# Editing a nanobody against a FAS1-like dehydratase domain

The surface this nanobody covered lay mostly at the N-terminus of its target, a FAS1-like dehydratase domain-containing protein from a Chloroflexota bacterium. It ran from a loop through a short helical stretch into a strand, mixing acidic and hydrophobic side chains.

The target sequence: MTAEPDFHDLARGDEFLLPSFSFDASSIRAYLDATGEPVERWDGVVPPIAAGALALGALMERVPLPGGALHAGQEFEFLRAIAPGESLETLVRVAQRSERRGTLLLALEVELRSSSDGETVLRGRSTVAAPAGEAAS

The starting nanobody: DVQLVESGGGLVQPGGSLRLSCAASESISSLGSLAWYRQGPGEQRELVAVIKRSGSTEYADSVKGRFTISRDNAKNMVYLLMSNLRPEDTAVYYCNRREIIPWGQGTQVTVSS

This is the structural model for those sequences.
């Protein structure tokens, strides 16, 4: 029995939290090595794309995409630098839900907030297109 | 925004029965899965029962055979019928759409001799 929201049951305005996470220096280094990014470009800060990717990964783990789903769009907005070791909490909100001709479109917004002061450090928006489930009648 | 309000808690003796109610501010026929959770003293909130849009149900092992979740779409109500209650069932019980914030205030169930 799972506690996660069911993908097809999400409604516009729904909000939920993902578990807190942080990047330590070794995790930042591993990311940079794996992606080939220059270490000196990101010295002393968490690369914003790395933070976004981990938040997205956590989101997909909590709300698995159904068969036939497409990740149709992804946007990020970087609001301030993230220090190594800073604890981040992710709030997810269903910003849009629409259904046309058998296709469900969801827009999911994420906000990464520092756990210590609640300031938003990064925003993301994921657009997912999936086959609509049969409507209950 | 959908509000879910829990009621029906109280003090009962071991072996007793109680029915919890969850009133929705909007039609539950459009809400999908609905669930009951509970949080005992000093414990984390745990999932107790789920009822899906289809009407199919799932239960935590600790309550199988004793608790029944149901929904009445016409009345916008979800119920949890608790039978053969034990002291370990003592908790605040919450109704939710599977961990969507905010949580309601819950309703206290106390099972005591």
């Amino acid at each position: 029995m799972t506690a996660e929201p069911d993908f097809h049951d999400l409604a516009r305005g729904d909000e939920f939290l993902l578990p807190s996470f942080s990047f330590d220096a070794s995790s930042i280094r591993a990311y940079l090595d794996a992606t080939g990014e220059p270490v000196e470009r990101w010295d002393g800060v968490v690369p914003p794309i790395a933070a976004g990717a981990l938040a997205l990964g956590a989101l997909m783990e909590r709300v698995p995409l159904p068969g036939g789903a497409l990740h149709a769009g992804q946007e990020f907005e970087f609001l301030r630098a993230i220090a190594p070791g800073e604890s981040l909490e992710t709030l997810v909100r269903v910003a849009q839900r629409s259904e046309r001709r058998g296709t469900l479109l969801l827009a999911l917004e994420v906000e990464l907030r520092s756990s210590s002061d609640g300031e938003t450090v990064l925003r993301g928006r994921s657009t997912v297109a999936a086959p609509a489930g049969e409507a209950a009648s | 925004d959908v509000q879910l309000v829990e009621s029906g808690g109280g003090l009962v003796q071991p072996g007793g029965s109680l029915r919890l109610s969850c009133a929705a501010s909007e039609s539950i026929s459009s809400l999908g899965s609905l669930a009951w959770y509970r949080q005992g003293p000093g414990e984390q909130r745990e999932l107790v029962a789920v009822i899906k849009r289809s009407g199919s149900t799932e239960y935590a092992d600790s309550v199988k055979g004793r608790f029944t979740i149901s929904r009445d779409n016409a009345k916008n109500m979800v119920y949890l019928l608790m039978s053969n209650l034990r002291p370990e069932d003592t908790a605040v019980y919450y109704c939710n759409r599977r961990e969507i914030i905010p949580w309601g205030q819950g309703t206290q169930v106390t099972v005591s001799s």

Numbering runs sequentially along each chain, not by an antibody scheme. At the start, the binder's CDR1 and CDR2 met target Asp9, its framework and CDR2 covered target Met1, and CDR3 reached from the loop to the strand. Every structure and effect we will discuss was computed by a model that predicts complexes and rates their interfaces; none was measured.

## Arg53Ile

Arg53Ile, in CDR2, was predicted to destabilize the complex relative to the start. Arginine had formed a salt bridge with target Asp9, which isoleucine cannot do. That loss may explain why the model could no longer place the binder reliably.

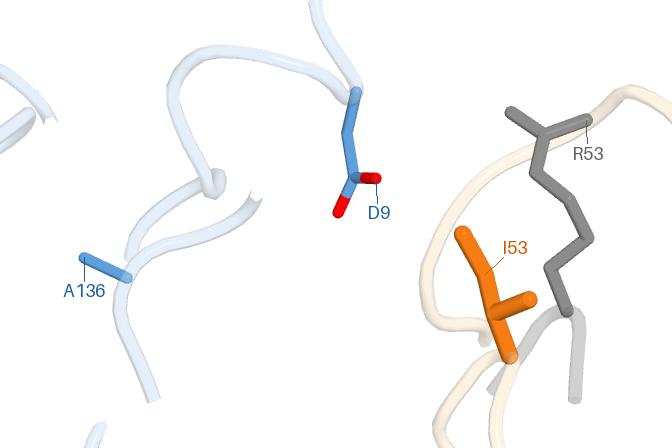
Arg53Ile near target Asp9 and Ala136, with the old side chain gray, the new one orange and target residues blue. Here and below, any dashes link polar atoms that lie close in one sampled model; only those that persist from model to model count as bonds in the text.

## Arg98Lys + Ile100Asn

The CDR3 pair Arg98Lys + Ile100Asn was less likely to bind, by the model. Binder Arg98 had hydrogen-bonded to target Thr2, while Ile100 had rested against target Asp14. The variant's pose was uncertain, so we could not see what replaced those contacts, and neither edit could be blamed alone.

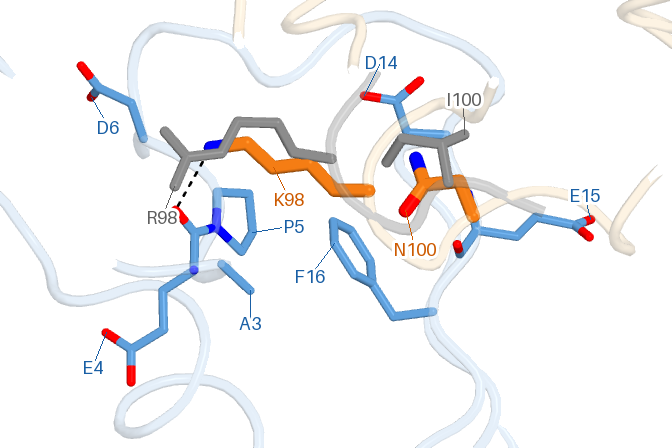
Arg98Lys + Ile100Asn, with target Ala3 to Asp6 and Asp14 to Phe16.

## Arg53Ile + Ile100Glu

Arg53Ile + Ile100Glu was expected to hurt, and the start remained the running best. Besides removing the bridge to target Asp9, it put a negative charge where isoleucine had touched target Asp14. Repulsion was plausible, though no dependable pose emerged to show it.

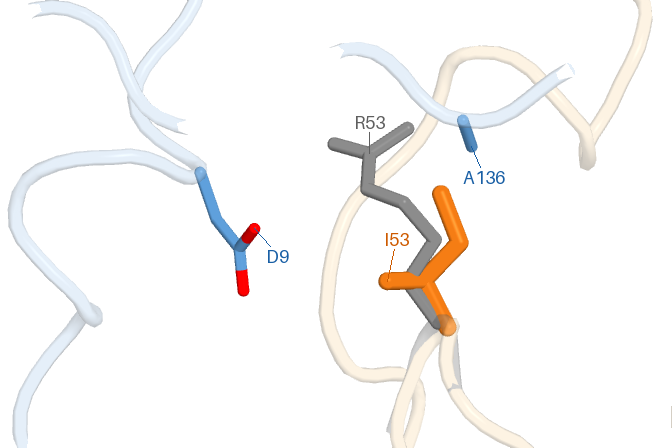
Arg53Ile with target Asp9 and Ala136, the variant overlaid on the earlier design's pose.

## Ile101Leu

Ile101Leu, in CDR3, was predicted to stabilize the complex and became the running best. Like isoleucine, leucine made a backbone-to-backbone hydrogen bond with target Glu15 and lay against target Glu15 and Phe16. What changed was nearby: binder Arg98 gained packing against target Glu4 and Pro5. Moving the side chain's branch point may have let the loop settle more comfortably.

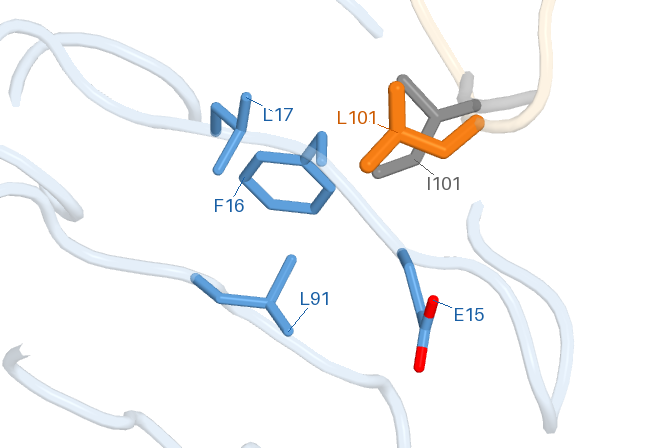
Ile101Leu with target Glu15, Phe16, Leu17 and Leu91.

## Tyr59Met + Leu101His

With Tyr59Met + Leu101His, the model found binding far less likely. Tyr59, in CDR2, had only grazed target Met1, whereas Leu101 had nestled against the target strand. A polar histidine may suit target Phe16 poorly, but with two edits and an unresolved pose, that remained an inference.

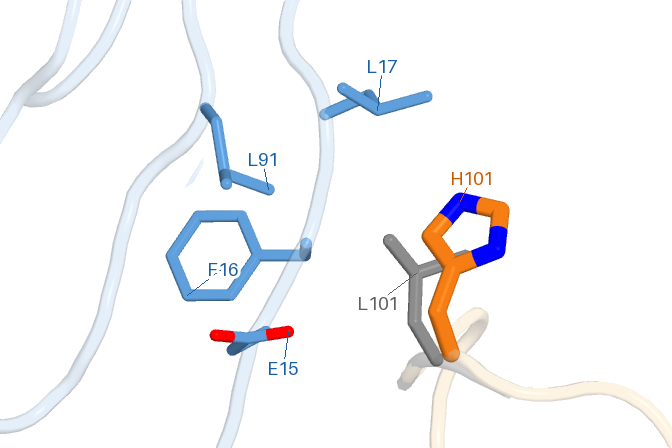
Leu101His overlaid on the earlier design's pose, with target Glu15, Phe16, Leu17 and Leu91.

## Tyr59Gly + Ile100Ser

Tyr59Gly + Ile100Ser was expected to hurt badly, and the model settled on no arrangement. In the running best, Ile100 touched target Asp14 and Phe16, and serine offered much less nonpolar surface for that job. Glycine at binder position 59 might also have loosened the nanobody's own backbone.

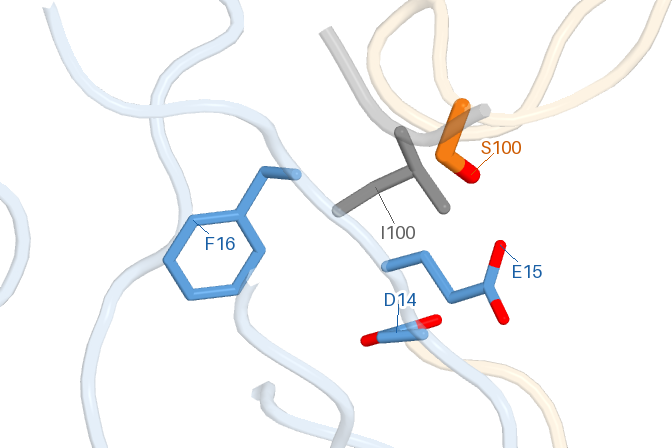
Ile100Ser with target Asp14, Glu15 and Phe16.

## Ser33Ala

Ser33Ala, in CDR1, left predicted binding about the same and was not kept. Although serine had hydrogen-bonded to target Asp9 at the start, it only brushed that residue in the running best, as did alanine. Its hydroxyl therefore seemed dispensable here.

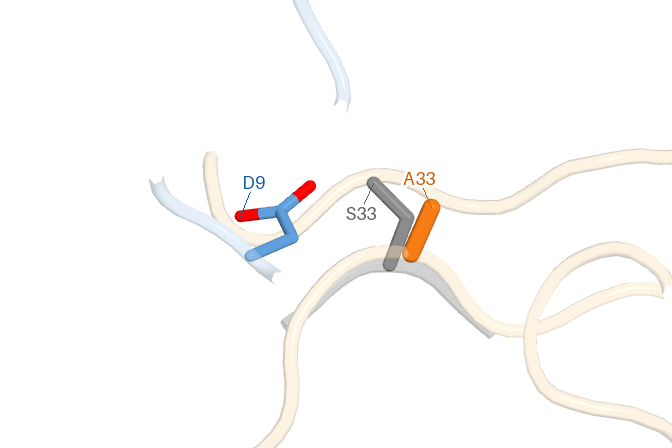
Ser33Ala with target Asp9.

## Arg97His + Arg98Tyr

Arg97His + Arg98Tyr, in CDR3, was predicted to destabilize the complex severely. Binder Arg97 had made a salt bridge with target Asp14. Binder Arg98 had hydrogen-bonded to the backbone of target Thr2 and Glu4 and, through its own backbone, to target Arg62. Two largely neutral rings probably suited this acidic surface poorly, although their placement was uncertain.

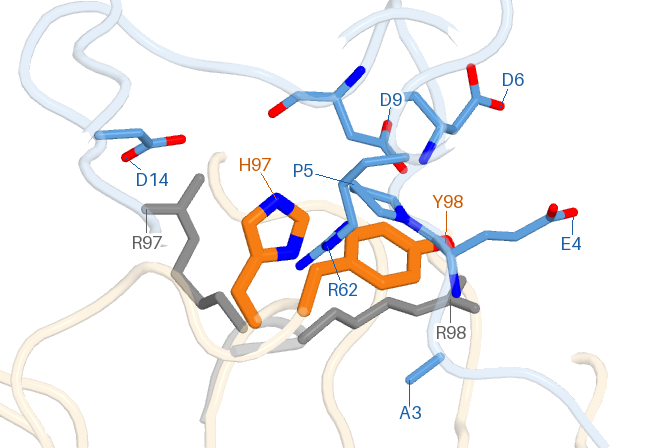
Arg97His + Arg98Tyr overlaid on the earlier design's pose, with target Ala3 to Asp6, Asp9, Asp14 and Arg62.

## Leu101Arg

Leu101Arg was far less likely to bind, by the model. You might have expected arginine to pair with target Glu15, but no convincing pose appeared. Leucine had also leaned on target Phe16, so this single edit suggested that compact, nonpolar packing mattered more here than opposite charge.

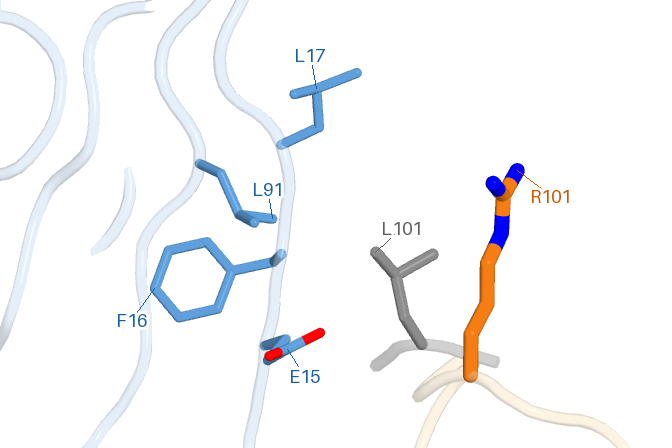
Leu101Arg with target Glu15, Phe16, Leu17 and Leu91.

## Gly32His + Glu58Ile

Gly32His + Glu58Ile was expected to make little difference and was set aside. In CDR1, glycine had hardly reached target Asp9; histidine hydrogen-bonded to it and packed against both it and target His8. In CDR2, isoleucine covered target Met1 as glutamate had.

Elsewhere, binder Leu47 gained packing with target Thr2, and binder Glu99 with target Arg62, but Arg53 lost its bridge to target Asp9. The gains and the loss may have cancelled.

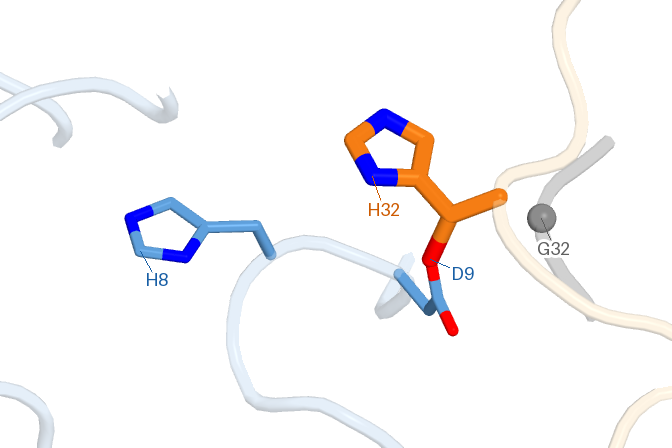
Gly32His with target His8 and Asp9.

## Ile100Leu

For Ile100Leu, the prediction was a large destabilization. Isoleucine had fitted against target Asp14 and Phe16, yet its isomer left the binder without a trustworthy pose. The same swap had been favored one residue along, so shape, perhaps branching close to the backbone, seemed to matter beyond hydrophobicity.

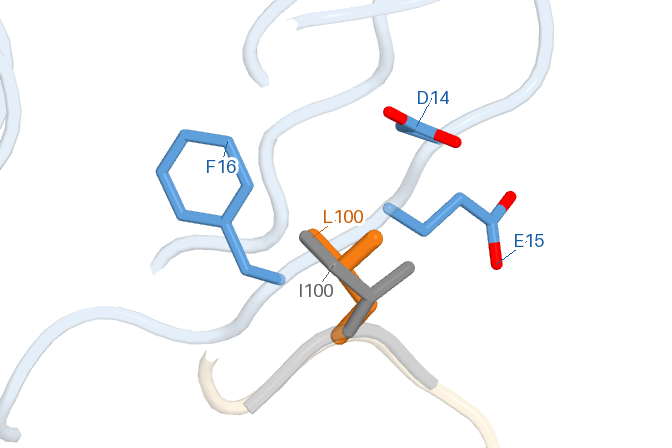
Ile100Leu with target Asp14, Glu15 and Phe16.

## Arg53Phe + Leu101Pro

Arg53Phe + Leu101Pro was expected to hurt greatly, and the binder's position became unclear. Phenylalanine could not keep the salt bridge to target Asp9. Proline, which restricts the backbone and lacks an amide hydrogen, may have disrupted the pairing with target Glu15. Either edit could have been responsible.

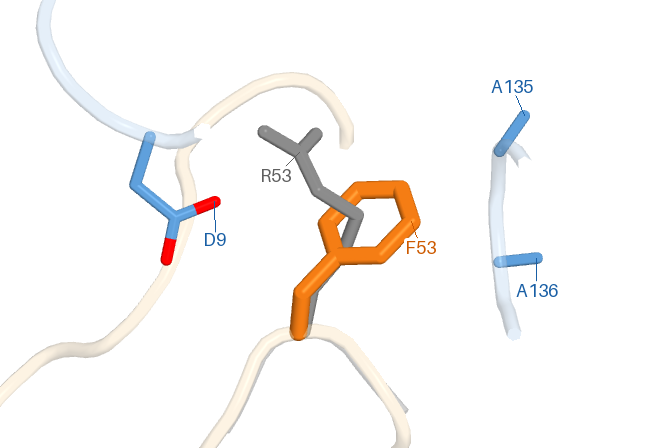
Arg53Phe overlaid on the earlier design's pose, with target Asp9, Ala135 and Ala136.

## Leu31Lys + Glu99Gly

Leu31Lys + Glu99Gly was more likely to bind, by the model, and both edits joined Ile101Leu in the running best. In CDR1, leucine had made no consistent target contact, and lysine only skimmed target Asp9 and Ala11. In CDR3, glycine gave up a salt bridge with target Arg62, leaving faint contacts with target Glu15, Phe16 and Arg62.

These contacts did not explain the gain. One possibility was that a more positive binder suited the acidic patch.

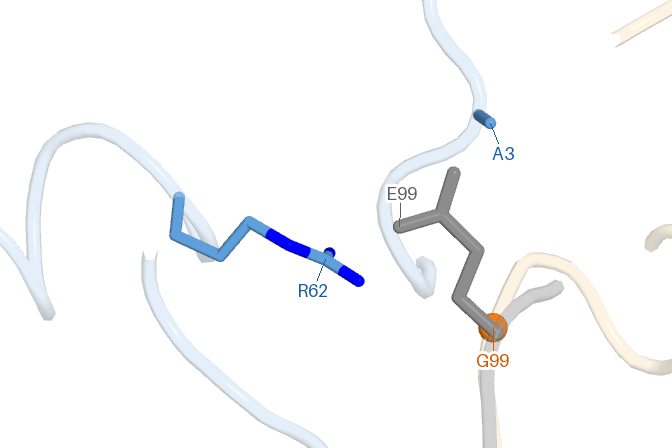
Glu99Gly with target Ala3 and Arg62.

## Ser33Ala + Arg98Lys

Ser33Ala + Arg98Lys was predicted to stabilize the complex greatly, and the variant became the running best. Alanine kept serine's backbone hydrogen bond to target Asp9. Lysine shed arginine's hydrogen bonds and its packing with target Ala3, stayed against target Glu4 and Pro5, and formed a new salt bridge with target Asp6.

Binder Tyr37 gained a hydrogen bond to the backbone of target Ala3, while binder Leu47 lost its packing there and Arg97 its bond to the backbone of target Asp9. The new bridge was a tempting explanation, since Ser33Ala alone had been neutral, but neither edit was isolated in this background.

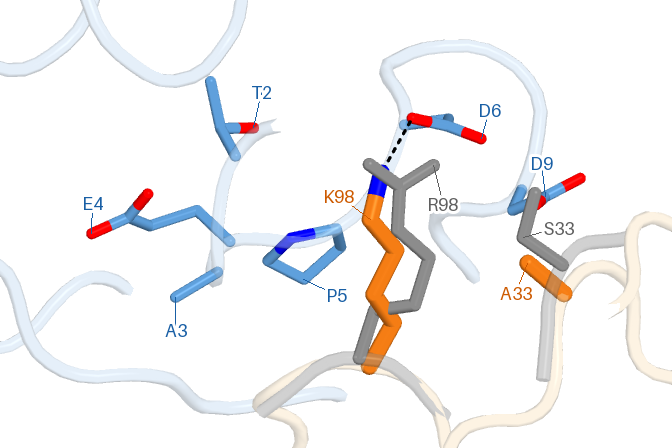
Ser33Ala + Arg98Lys with target Thr2 to Asp6 and Asp9.

## Arg53Asn + Gly99Ser

The model judged Arg53Asn + Gly99Ser far less likely to bind. Asparagine lost the bridge to target Asp9 and lay against target Ser137 instead. Serine hydrogen-bonded to the backbone of target Ala3, and binder Lys98 gained bonds to target Thr2, but binder Tyr37 lost its packing with target Ala3. The added hydrogen bonds apparently did not make up for the losses.

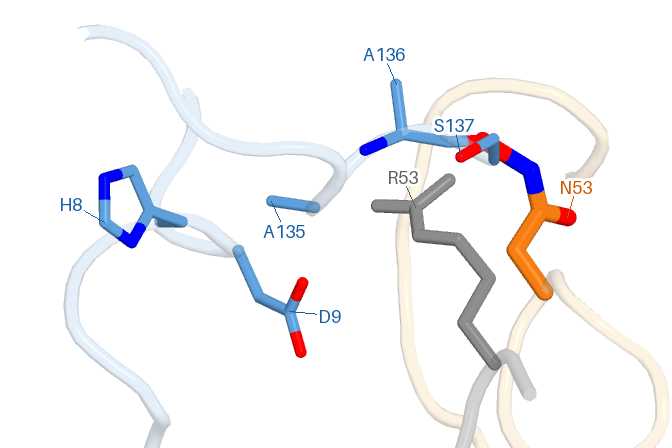
Arg53Asn with target His8, Asp9 and Ala135 to Ser137.

## Lys98Gln + Gly99Tyr

Lys98Gln + Gly99Tyr was expected to hurt severely. Glutamine removed the charge that had paired with target Asp6, and tyrosine added bulk where glycine had lightly touched target Ala3, Glu15 and Phe16. Lost attraction and crowding were both plausible, with no reliable pose to distinguish them.

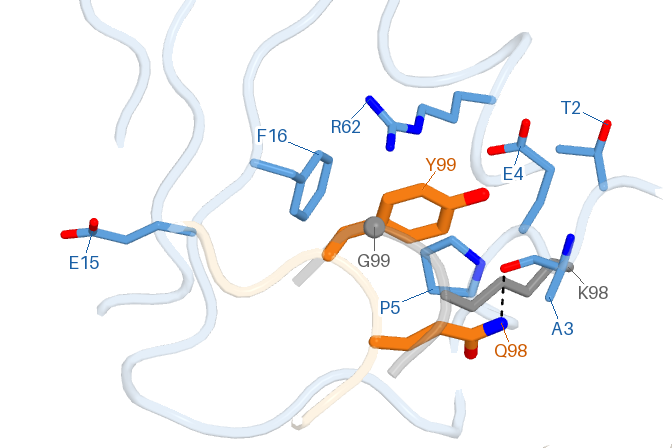
Lys98Gln + Gly99Tyr with target Thr2 to Pro5, Glu15, Phe16 and Arg62.

## Leu31Lys + Ser33Ala + Arg98Lys + Glu99Gly + Ile101Leu

The overall best design carried these five edits. By the model, it was far more likely to bind than the start, and its interface was confidently predicted.

Its sequence: DVQLVESGGGLVQPGGSLRLSCAASESISSKGALAWYRQGPGEQRELVAVIKRSGSTEYADSVKGRFTISRDNAKNMVYLLMSNLRPEDTAVYYCNRKGILPWGQGTQVTVSS

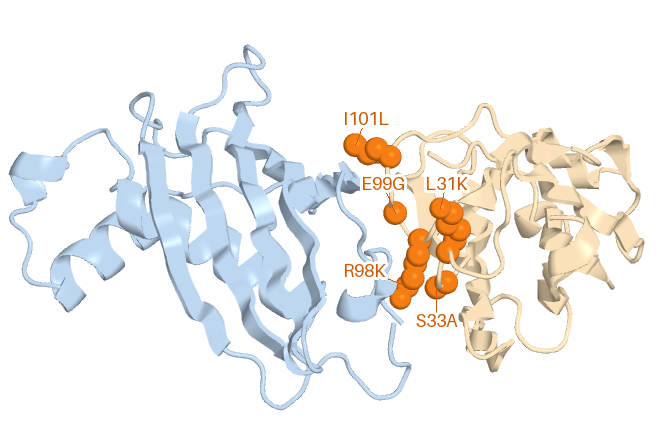
The whole final complex, with the target pale blue, the binder pale orange and side chains that differ from the start as orange spheres.

So what did this target want? The predictions favored positive side chains facing its aspartates: binder Arg53 at target Asp9, Arg97 at target Asp14, and Lys98 at target Asp6. Along the target strand, they favored particular nonpolar shapes: isoleucine at binder position 100 and leucine at 101, the latter's backbone paired with target Glu15. Binder Tyr37, Leu47 and Glu58 covered the target's N-terminal tip, while small residues sufficed at binder positions 33 and 99.

The predictions argued against Arg53Ile, Ile100Leu and Leu101Arg, each tried alone. With less certainty, because the edits came in pairs, they also disfavored removing the binder's charges at 97 and 98, adding bulk at 99, and placing polar residues at 100 or histidine or proline at 101.